# Tuning an antibody against a bacterial DUF6471 protein

The starting design is an antibody Fv, with a heavy chain (HC) and a light chain (LC), modelled against two helical stretches of a bacterial DUF6471 domain-containing protein.

Target: MSQDWERKVKGMLKAELKRRDVTYQQLAEKLAVIGVSETPENIANKISRGRFSAVFLVQCLEVIGVTNVRLD

Starting design: VH: EVKLVESGEGLVKPGGSLKLSCAASGFTFSDYAMSWVRQTPEKRLDWVAYILRSPSITYYADTVKGRFTISRDNARNTLYLQMSSLKSEDTAMYYCTRFDLTRFSGLLDVWGTGTTVTVSS VL: DIVMTQSQKFMSTSVGDRVSVTCKASQNVGSMLAWYQQKSGQSPKVVIYSASNRFSGVPDRFTGSGSGTDFTLTISNVQSEDLAEYFCHQYSGVPQTFGGGTKLEIK

Here is the predicted structure of the unmutated complex.
Amino acid sequence: MSQDWERKVKGMLKAELKRRDVTYQQLAEKLAVIGVSETPENIANKISRGRFSAVFLVQCLEVIGVTNVRLD
Amino acid sequence: EVKLVESGEGLVKPGGSLKLSCAASGFTFSDYAMSWVRQTPEKRLDWVAYILRSPSITYYADTVKGRFTISRDNARNTLYLQMSSLKSEDTAMYYCTRFDLTRFSGLLDVWGTGTTVTVSS
Amino acid sequence: DIVMTQSQKFMSTSVGDRVSVTCKASQNVGSMLAWYQQKSGQSPKVVIYSASNRFSGVPDRFTGSGSGTDFTLTISNVQSEDLAEYFCHQYSGVPQTFGGGTKLEIK
């Protein structure tokens, strides 16, 4: 079901943020440095829905230093 | 020791071209975004450009957009700045800098020794 | 672009004194503010980041304060080796911008 996939994508991004101890406020600050304007509230909404774009995902991974993502 | 060393200094006429290089050592170059900052003879610091770990993602100050190209060779631990259509206002000391996006959220935490570009008739 | 203003171009002080260098941003930069020290003939070195955090190896006589638009670098018990120019720098977005610098002279 699409809800299961959304939960998986949400879990992937949240796990990387938690592993690196990055809050949504800090993520917003890091994204702003590369010209990506997001509020902590919008980040929270996007992540909770699990329906954010691939571009958003890659931008987040870039600013927190992730080079590889495991799908399992 | 973390170290950045620029080269390619030159005296060029307006409209000319010059390519700067920056050799990096003492850290994993490919893990970091990199930047160029210049300091004018009046000591004003001007951000020029940065390049992410993903080398296709670049950003430029409006004053150099279309004339300068930042690039990197991760295999050679080298940052580049290709400058063309040079103007007298491009005269400055050019610094290679480490753009620490992950640890310090974009702080320029390491600066090179600088290399001089002079644009004069 | 966010304009960073250091209204004091020159400051003169004596060893042992306390001095404060100010910086004002034209827009809210939160805490995304750094201070750099540049000694004659050298490249800039970061002293303070995130408005108030000392960079590694920086003596505790250097303190940063402020947030939003108004920032201060304070040097307590000034030493002769603190002779330098000090620049503020905002890194809250693109483009990053610098203050015009404040040259600290030791009598």
């Amino acid at each position: 079901m699409s809800q299961d996939w959304e939960r998986k994508v949400k879990g992937m991004l949240k796990a990387e943020l938690k592993r690196r101890d990055v809050t949504y406020q800090q993520l917003a600050e890091k994204l702003a440095v590369i010209g990506v304007s997001e509020t902590p509230e919008n980040i929270a909404n996007k992540i909770s829905r699990g329906r954010f774009s691939a571009v958003f995902l890659v931008q987040c991974l870039e600013v927190i230093g992730v080079t590889n993502v495991r799908l399992d | 020791e973390v170290k950045l060393v620029e080269s390619g200094e030159g005296l060029v006429k307006p409209g000319g071209s010059l390519k700067l290089s920056c050799a990096a050592s003492g850290f994993t170059f490919s893990d970091y975004a990199m930047s160029w900052v210049r300091q004018t003879p009046e000591k004003r610091l001007d951000w020029v450009a940065y390049i992410l770990r993903s080398p296709s993602i670049t950003y430029y100050a409006d004053t150099v957009k279309g004339r300068f190209t930042i690039s990197r060779d991760n295999a050679r631990n080298t940052l580049y700045l290709q400058m063309s259509s040079l103007k007298s206002e491009d005269t400055a000391m050019y610094y290679c800098t480490r753009f620490d996006l992950t640890r310090f959220s974009g702080l320029l935490d390491v600066w090179g020794t600088g290399t001089t570009v002079t644009v004069s008739s | 672009d966010i304009v960073m203003t250091q209204s004091q171009k020159f400051m003169s002080t004596s060893v042992g004194d306390r001095v404060s260098v100010t910086c004002k941003a034209s827009q809210n930069v939160g805490s995304m503010l750094a201070w750099y020290q540049q000694k004659s003939g050298q490249s800039p070195k970061v002293v303070i980041y995130s408005a108030s955090n000392r960079f590694s190896g920086v003596p505790d006589r250097f303190t940063g304060s402020g947030s939003g638009t108004d920032f201060t670098l304070t040097i307590s018990n000034v030493q002769s080796e603190d002779l330098a120019e000090y620049f503020c720098h905002q890194y809250s977005g693109v483009p990053q911008t610098f203050g015009g610098g404040t040259k600290l002279e030791i009598k």

Numbering is sequential along each chain. CDR-H3 lies against target K30, V33, I34 and V63 to G65, while CDR-H2 spans target I34 and E62. The LC meets target E29 and I34.

Every structure and outcome here is computed, so each verdict rests on a prediction rather than an assay.

## 1. HC R53P+S54R+S105L

Problem: In CDR-H2, R53 makes a salt bridge with target E62, hydrogen bonds to its backbone and rests on G65, while HC S54 grazes E62. In CDR-H3, S105 hydrogen bonds to target K30. Is HC R53P+S54R+S105L favourable or unfavourable for binding?

Solution: Unfavourable, by prediction, and the starting design remains the running best. No reliable pose emerges. Proline cannot keep the salt bridge, nor leucine the side-chain hydrogen bond, but any of the three substitutions could be responsible.

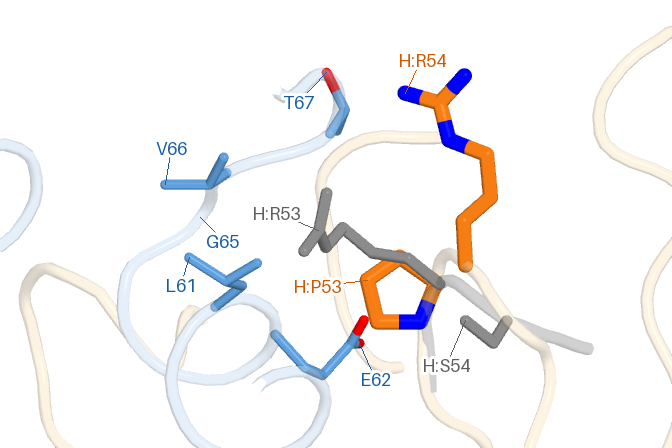
HC R53P+S54R near target L61, E62 and G65, with old side chains gray, new ones orange and target residues blue. The close-ups each come from a single predicted structure, whose polar contacts are dashed; the description keeps to bonds found in a majority of the models.

## 2. HC L101N

Problem: L101 in CDR-H3 nestles against target V33, I34 and V63, and its backbone hydrogen bonds to K30. How is binding affected by HC L101N?

Solution: Negatively, in the model, which cannot place the variant with confidence. Asparagine is close to leucine in size but polar, so it probably suits this greasy patch poorly.

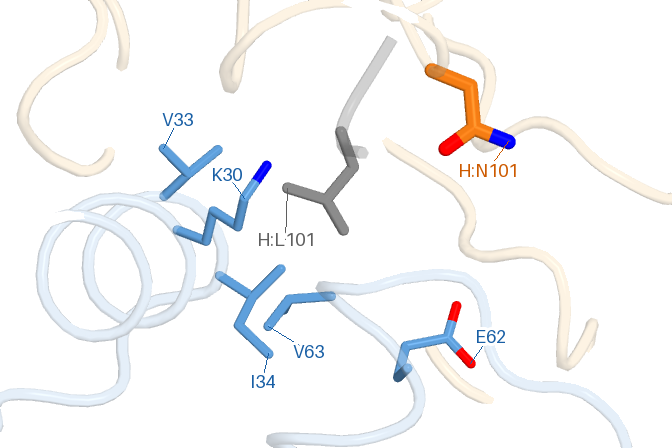
HC L101N, laid onto the earlier design's pose, by target K30, V33, I34 and V63.

## 3. HC L52K

Problem: L52 in CDR-H2 lies against target I34 and E62. Does HC L52K help, hurt, or leave binding unchanged?

Solution: It hurts predicted binding badly, and the pose becomes uncertain. Lysine might seem a natural partner for target E62, but burying a charge beside I34 likely costs more than any pairing returns.

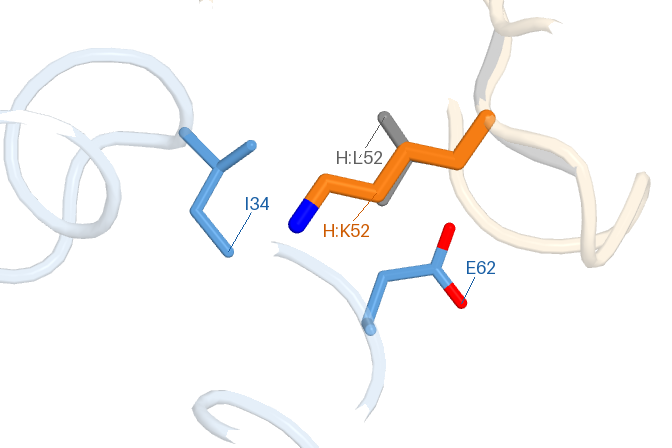
HC L52K, overlaid on the earlier design's pose, with target I34 and E62.

## 4. LC Y91W

Problem: Y91 in CDR-L3 only brushes target V33. Does LC Y91W make a better binder, a worse binder, or an equivalent one?

Solution: Equivalent, as computed, so it is not kept. Tryptophan settles against target V33, while HC L101 loses contact with target I34. The gain and loss may cancel.

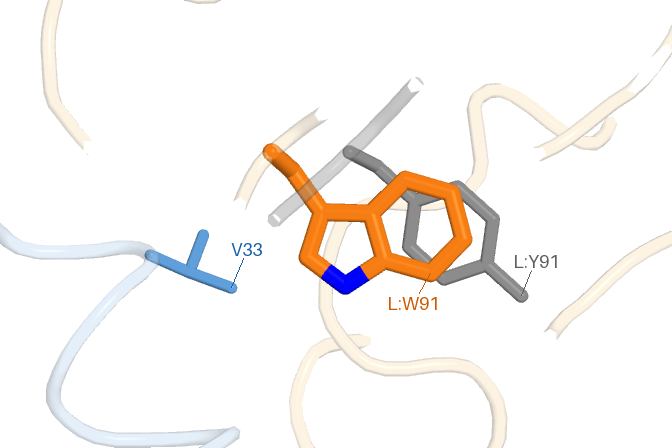
LC Y91W beside target V33.

## 5. HC L52P+L101I

Problem: HC L52 touches target I34 and E62, and HC L101 engages target K30, V33, I34 and V63. Is HC L52P+L101I an improvement on the running best or a regression?

Solution: A large predicted regression, with no dependable pose. Proline may distort CDR-H2, and isoleucine branches nearer the backbone than leucine, which could disturb packing. Their effects cannot be separated here.

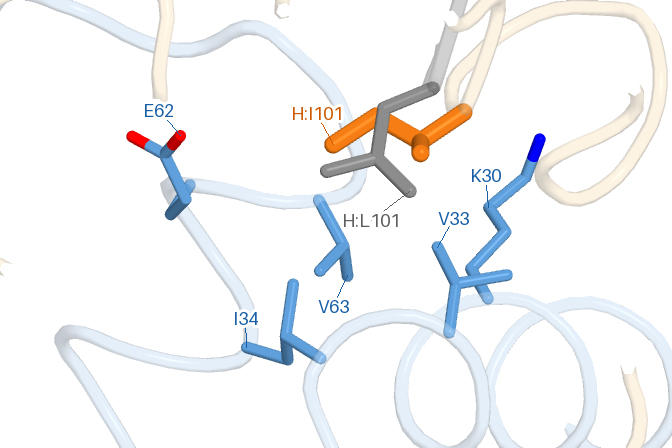
HC L101I among target K30, V33, I34 and V63.

## 6. HC Y50I+Y59D

Problem: In CDR-H2, Y50 skims target V33 and I34, while HC Y59 leans on I34 and hydrogen bonds to its backbone. Is HC Y50I+Y59D favourable or unfavourable?

Solution: Unfavourable for predicted binding, and the placement is unresolved. Removing both rings plausibly uncovers target I34, and aspartate brings a charge to a hydrophobic spot.

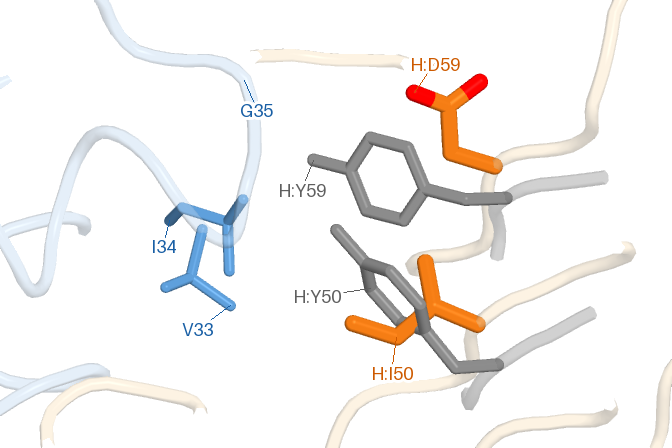
HC Y50I+Y59D near target V33, I34 and G35.

## 7. HC L101F

Problem: HC L101 covers target V33, I34 and V63, with its backbone bonded to K30. How does binding respond to HC L101F?

Solution: Hardly at all, the prediction says, so leucine stays. Phenylalanine keeps those contacts. HC R53 adds packing against target E62, while HC T102 loses its bond to target K30 and its contact with I64. The patch apparently tolerates a larger hydrophobic group without rewarding it.

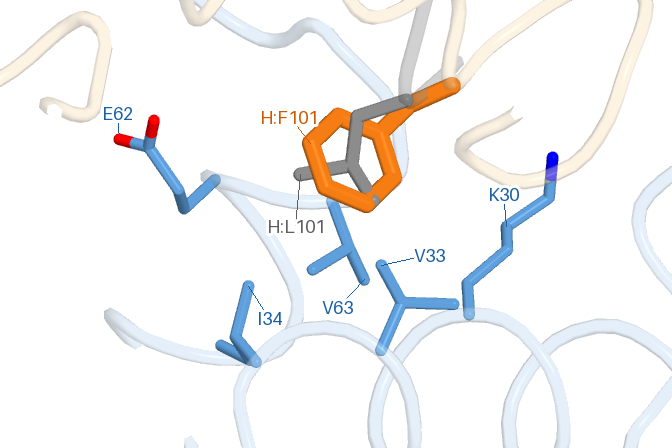
HC L101F with target K30, V33, I34 and V63.

## 8. HC Y50F + LC V94I

Problem: HC Y50 scarcely reaches target V33 and I34, and V94 in CDR-L3 sits against target I34. Is HC Y50F + LC V94I a better, worse or equivalent binder?

Solution: A better predicted binder, and the new running best. HC F50 now presses on target I34, and LC I94 reaches target G35 as well as I34. Dropping a hydroxyl and adding a carbon probably improve the nonpolar fit, though neither substitution is tested alone.

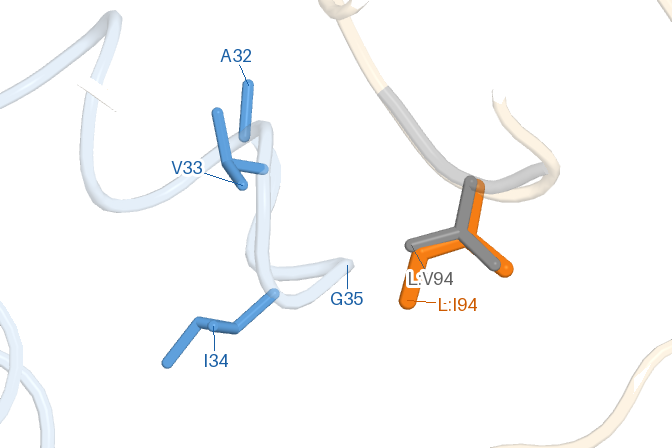
LC V94I beside target V33, I34 and G35.

## 9. HC D31T+F99L+F104T

Problem: F99 in CDR-H3 rests on target V33. D31 in CDR-H1 and F104 in CDR-H3 have no lasting contact with the target. Is HC D31T+F99L+F104T an improvement or a regression?

Solution: An improvement in modelled binding, and all three carry forward. HC L99 only grazes target V33, and neither threonine engages the target steadily. Elsewhere, HC R53 gains a hydrogen bond to the backbone of target L61, and LC I94 picks up target V33. The loops may settle differently, but the substituted residues' own contacts do not explain the gain.

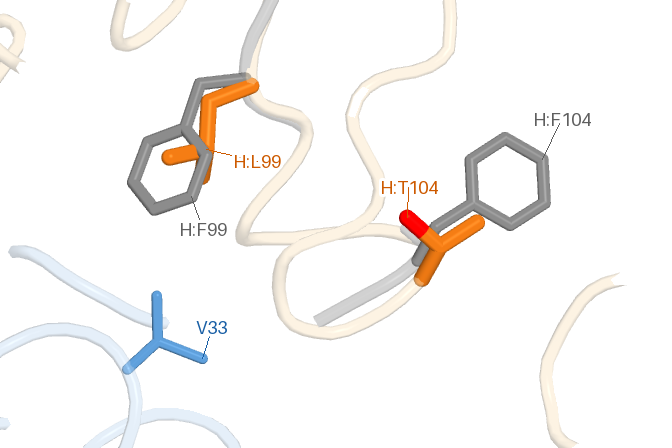
HC F99L+F104T with target V33.

## 10. HC T102E+S105V

Problem: In CDR-H3, T102 touches target I64. Its backbone hydrogen bonds to target K30, as does HC S105. Is HC T102E+S105V helpful, harmful or neutral?

Solution: Harmful, by prediction. HC E102 keeps those contacts and adds target G65, while HC V105 trades the hydrogen bond for packing against target E29 and K30. HC S54 loses a hydrogen bond it has in the running best to target E62, and LC I94 leaves target V33. These losses may outweigh the new packing.

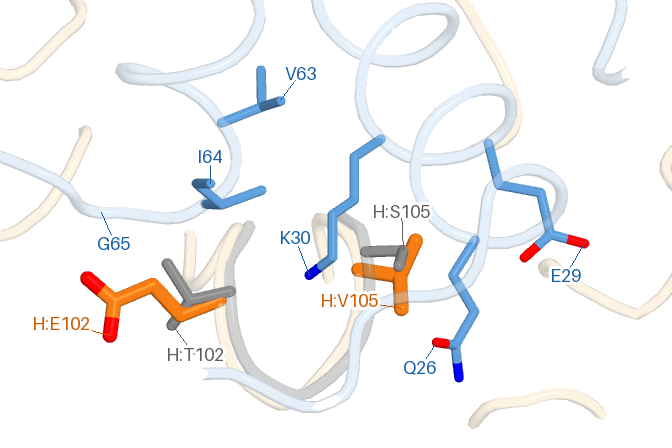
HC T102E+S105V near target E29, K30, I64 and G65.

## 11. HC Y59F+L101V

Problem: HC Y59 lies on target I34 and bonds to its backbone. HC L101 now touches target V33 and V63, with its backbone bonded to K30. Is HC Y59F+L101V a better, worse or equivalent binder?

Solution: A far worse binder, as modelled. HC F59 still meets target I34 but lacks the bonding hydroxyl, and HC V101 retains only target V63. HC L99 closes on target V33, yet HC R53 and S54 lose their bonds to target L61 and E62, respectively. Two small trims seem to loosen both loops.

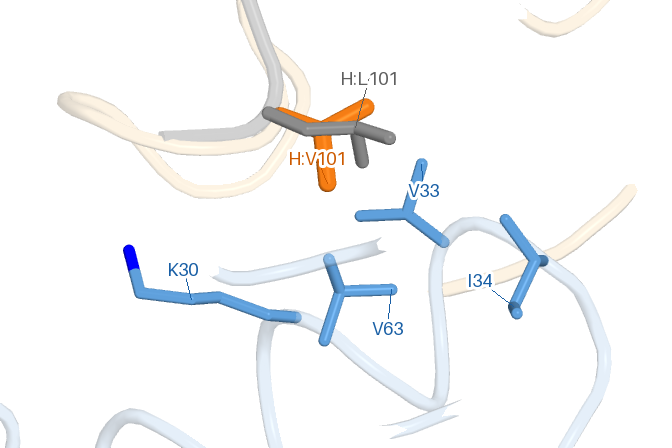
HC L101V with target K30, V33, I34 and V63.

## 12. HC S54G+L99V+S105K

Problem: HC S54 hydrogen bonds to target E62, HC L99 brushes target V33, and HC S105 bonds to target K30. Does HC S54G+L99V+S105K improve on the running best or regress?

Solution: Predicted binding regresses sharply, leaving no trustworthy pose. Glycine removes a bonding hydroxyl, and the new lysine may repel target K30. The valine's share is unknown.

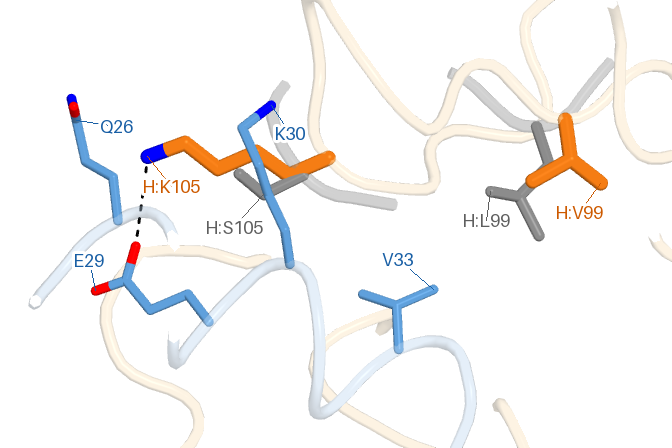
HC L99V+S105K near target E29, K30 and V33.

## 13. HC Y59M+L99M+L101I

Problem: HC Y59 holds target I34 through packing and a hydrogen bond, HC L99 skims target V33, and HC L101 engages target K30, V33 and V63. Is HC Y59M+L99M+L101I favourable or unfavourable?

Solution: Unfavourable, as computed. HC M99 and I101 reproduce their predecessors' contacts, but HC M59 loses the hydrogen bond and hardly reaches target I34. That makes the missing tyrosine the likeliest cause, without proving it.

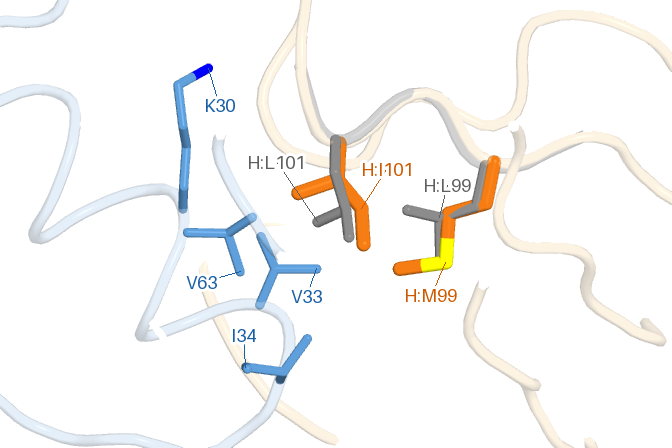
HC L99M+L101I by target K30, V33, I34 and V63.

## 14. HC L101V+S105R + LC I94T

Problem: HC L101 contacts target K30, V33 and V63, HC S105 bonds to target K30, and LC I94 covers target V33 and I34. How is binding affected by HC L101V+S105R + LC I94T?

Solution: Very negatively, in the prediction, and no convincing pose is found. Valine and threonine offer less hydrophobic surface, and arginine puts positive charge near target K30. Any of these could contribute.

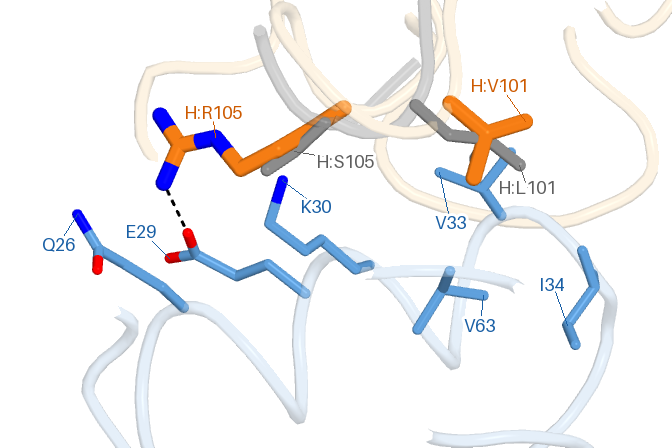
HC L101V+S105R near target E29, K30, V33 and V63.

## 15. LC Y91V

Problem: LC Y91 still makes only glancing contact with target V33. Does LC Y91V help, hurt, or make no difference?

Solution: It helps predicted binding and becomes the running best. Valine fits against target V33, while LC I94 exchanges target V33 for G35. Tryptophan also reaches V33 in variant 4, on an earlier design and without benefit, so that contact alone seems insufficient. A compact side chain may leave its neighbours more room.

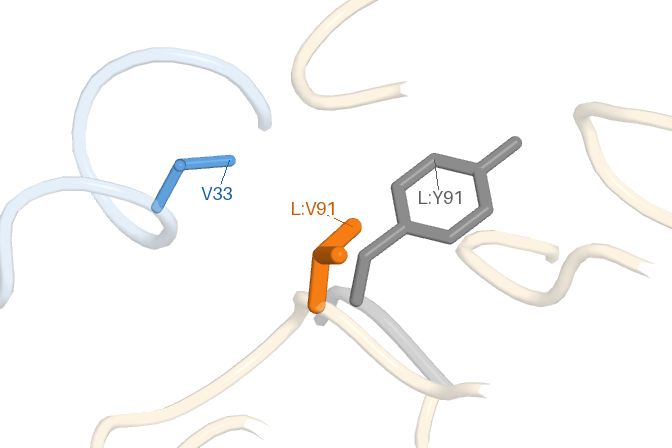
LC Y91V beside target V33.

## 16. HC F50W+T102V + LC S92L

Problem: HC F50 presses on target I34. HC T102 rests on target I64 and G65, with its backbone bonded to K30. S92 in CDR-L3 grazes target A32. Is HC F50W+T102V + LC S92L a better, worse or equivalent binder?

Solution: A far worse predicted binder. HC W50 shifts from target I34 to V33, HC V102 loses target G65, and LC L92 merely brushes target A32 and V33. LC V91 loses its hold on V33, perhaps crowded out by the added bulk.

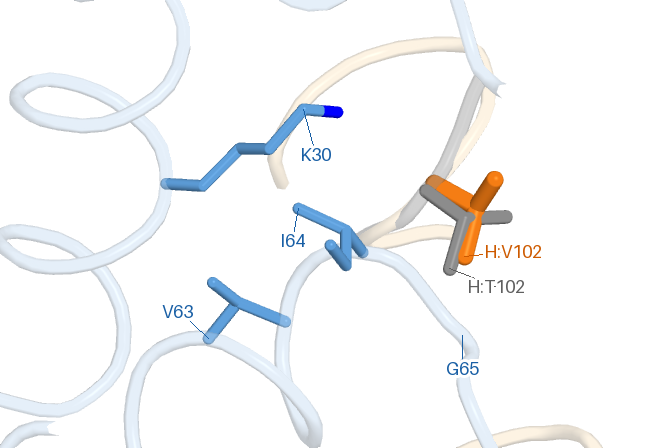
HC T102V with target K30, V63, I64 and G65.

## What the target wants

The overall best is variant 15, carrying HC D31T+Y50F+F99L+F104T and LC Y91V+V94I. It is predicted to bind far better than the start, with a confidently modelled interface.

Final design: VH: EVKLVESGEGLVKPGGSLKLSCAASGFTFSTYAMSWVRQTPEKRLDWVAFILRSPSITYYADTVKGRFTISRDNARNTLYLQMSSLKSEDTAMYYCTRLDLTRTSGLLDVWGTGTTVTVSS VL: DIVMTQSQKFMSTSVGDRVSVTCKASQNVGSMLAWYQQKSGQSPKVVIYSASNRFSGVPDRFTGSGSGTDFTLTISNVQSEDLAEYFCHQVSGIPQTFGGGTKLEIK

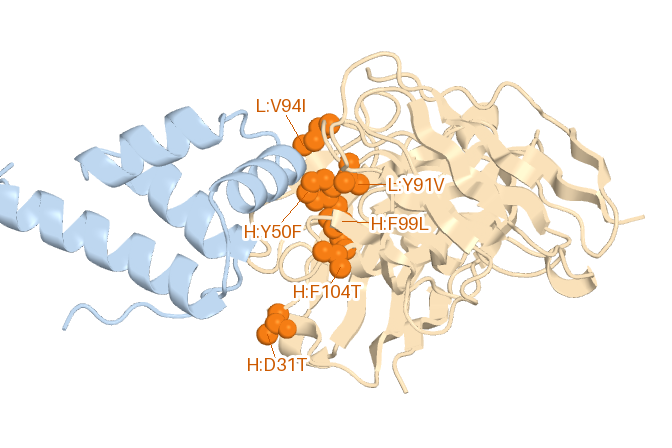
The whole final complex, with the target pale blue, the binder pale orange and side chains that differ from the start as orange spheres.

The predictions favour a snug hydrophobic cover over target V33 and I34, built from HC F50, L52 and L101 with LC V91 and I94. HC Y59 adds a ring and a hydroxyl that reaches the backbone of target I34. HC position 101 accepts leucine or phenylalanine, whereas valine and isoleucine appear only in combinations that fare worse.

Around this core, they favour polar partners. HC R53 pairs with target E62 and bonds to the backbones of L61, E62 and V66, while HC S54 also bonds to E62. The backbones of HC L101 and T102 hold target K30. A small serine seems to suit HC position 105, where it ends up against target E29 and K30, though no replacement is tested alone.

The clearest things to avoid are lysine at HC 52 and asparagine at HC 101. More tentatively, the predictions argue against losing HC R53 or Y59, placing positive charge beside target K30, and crowding target V33.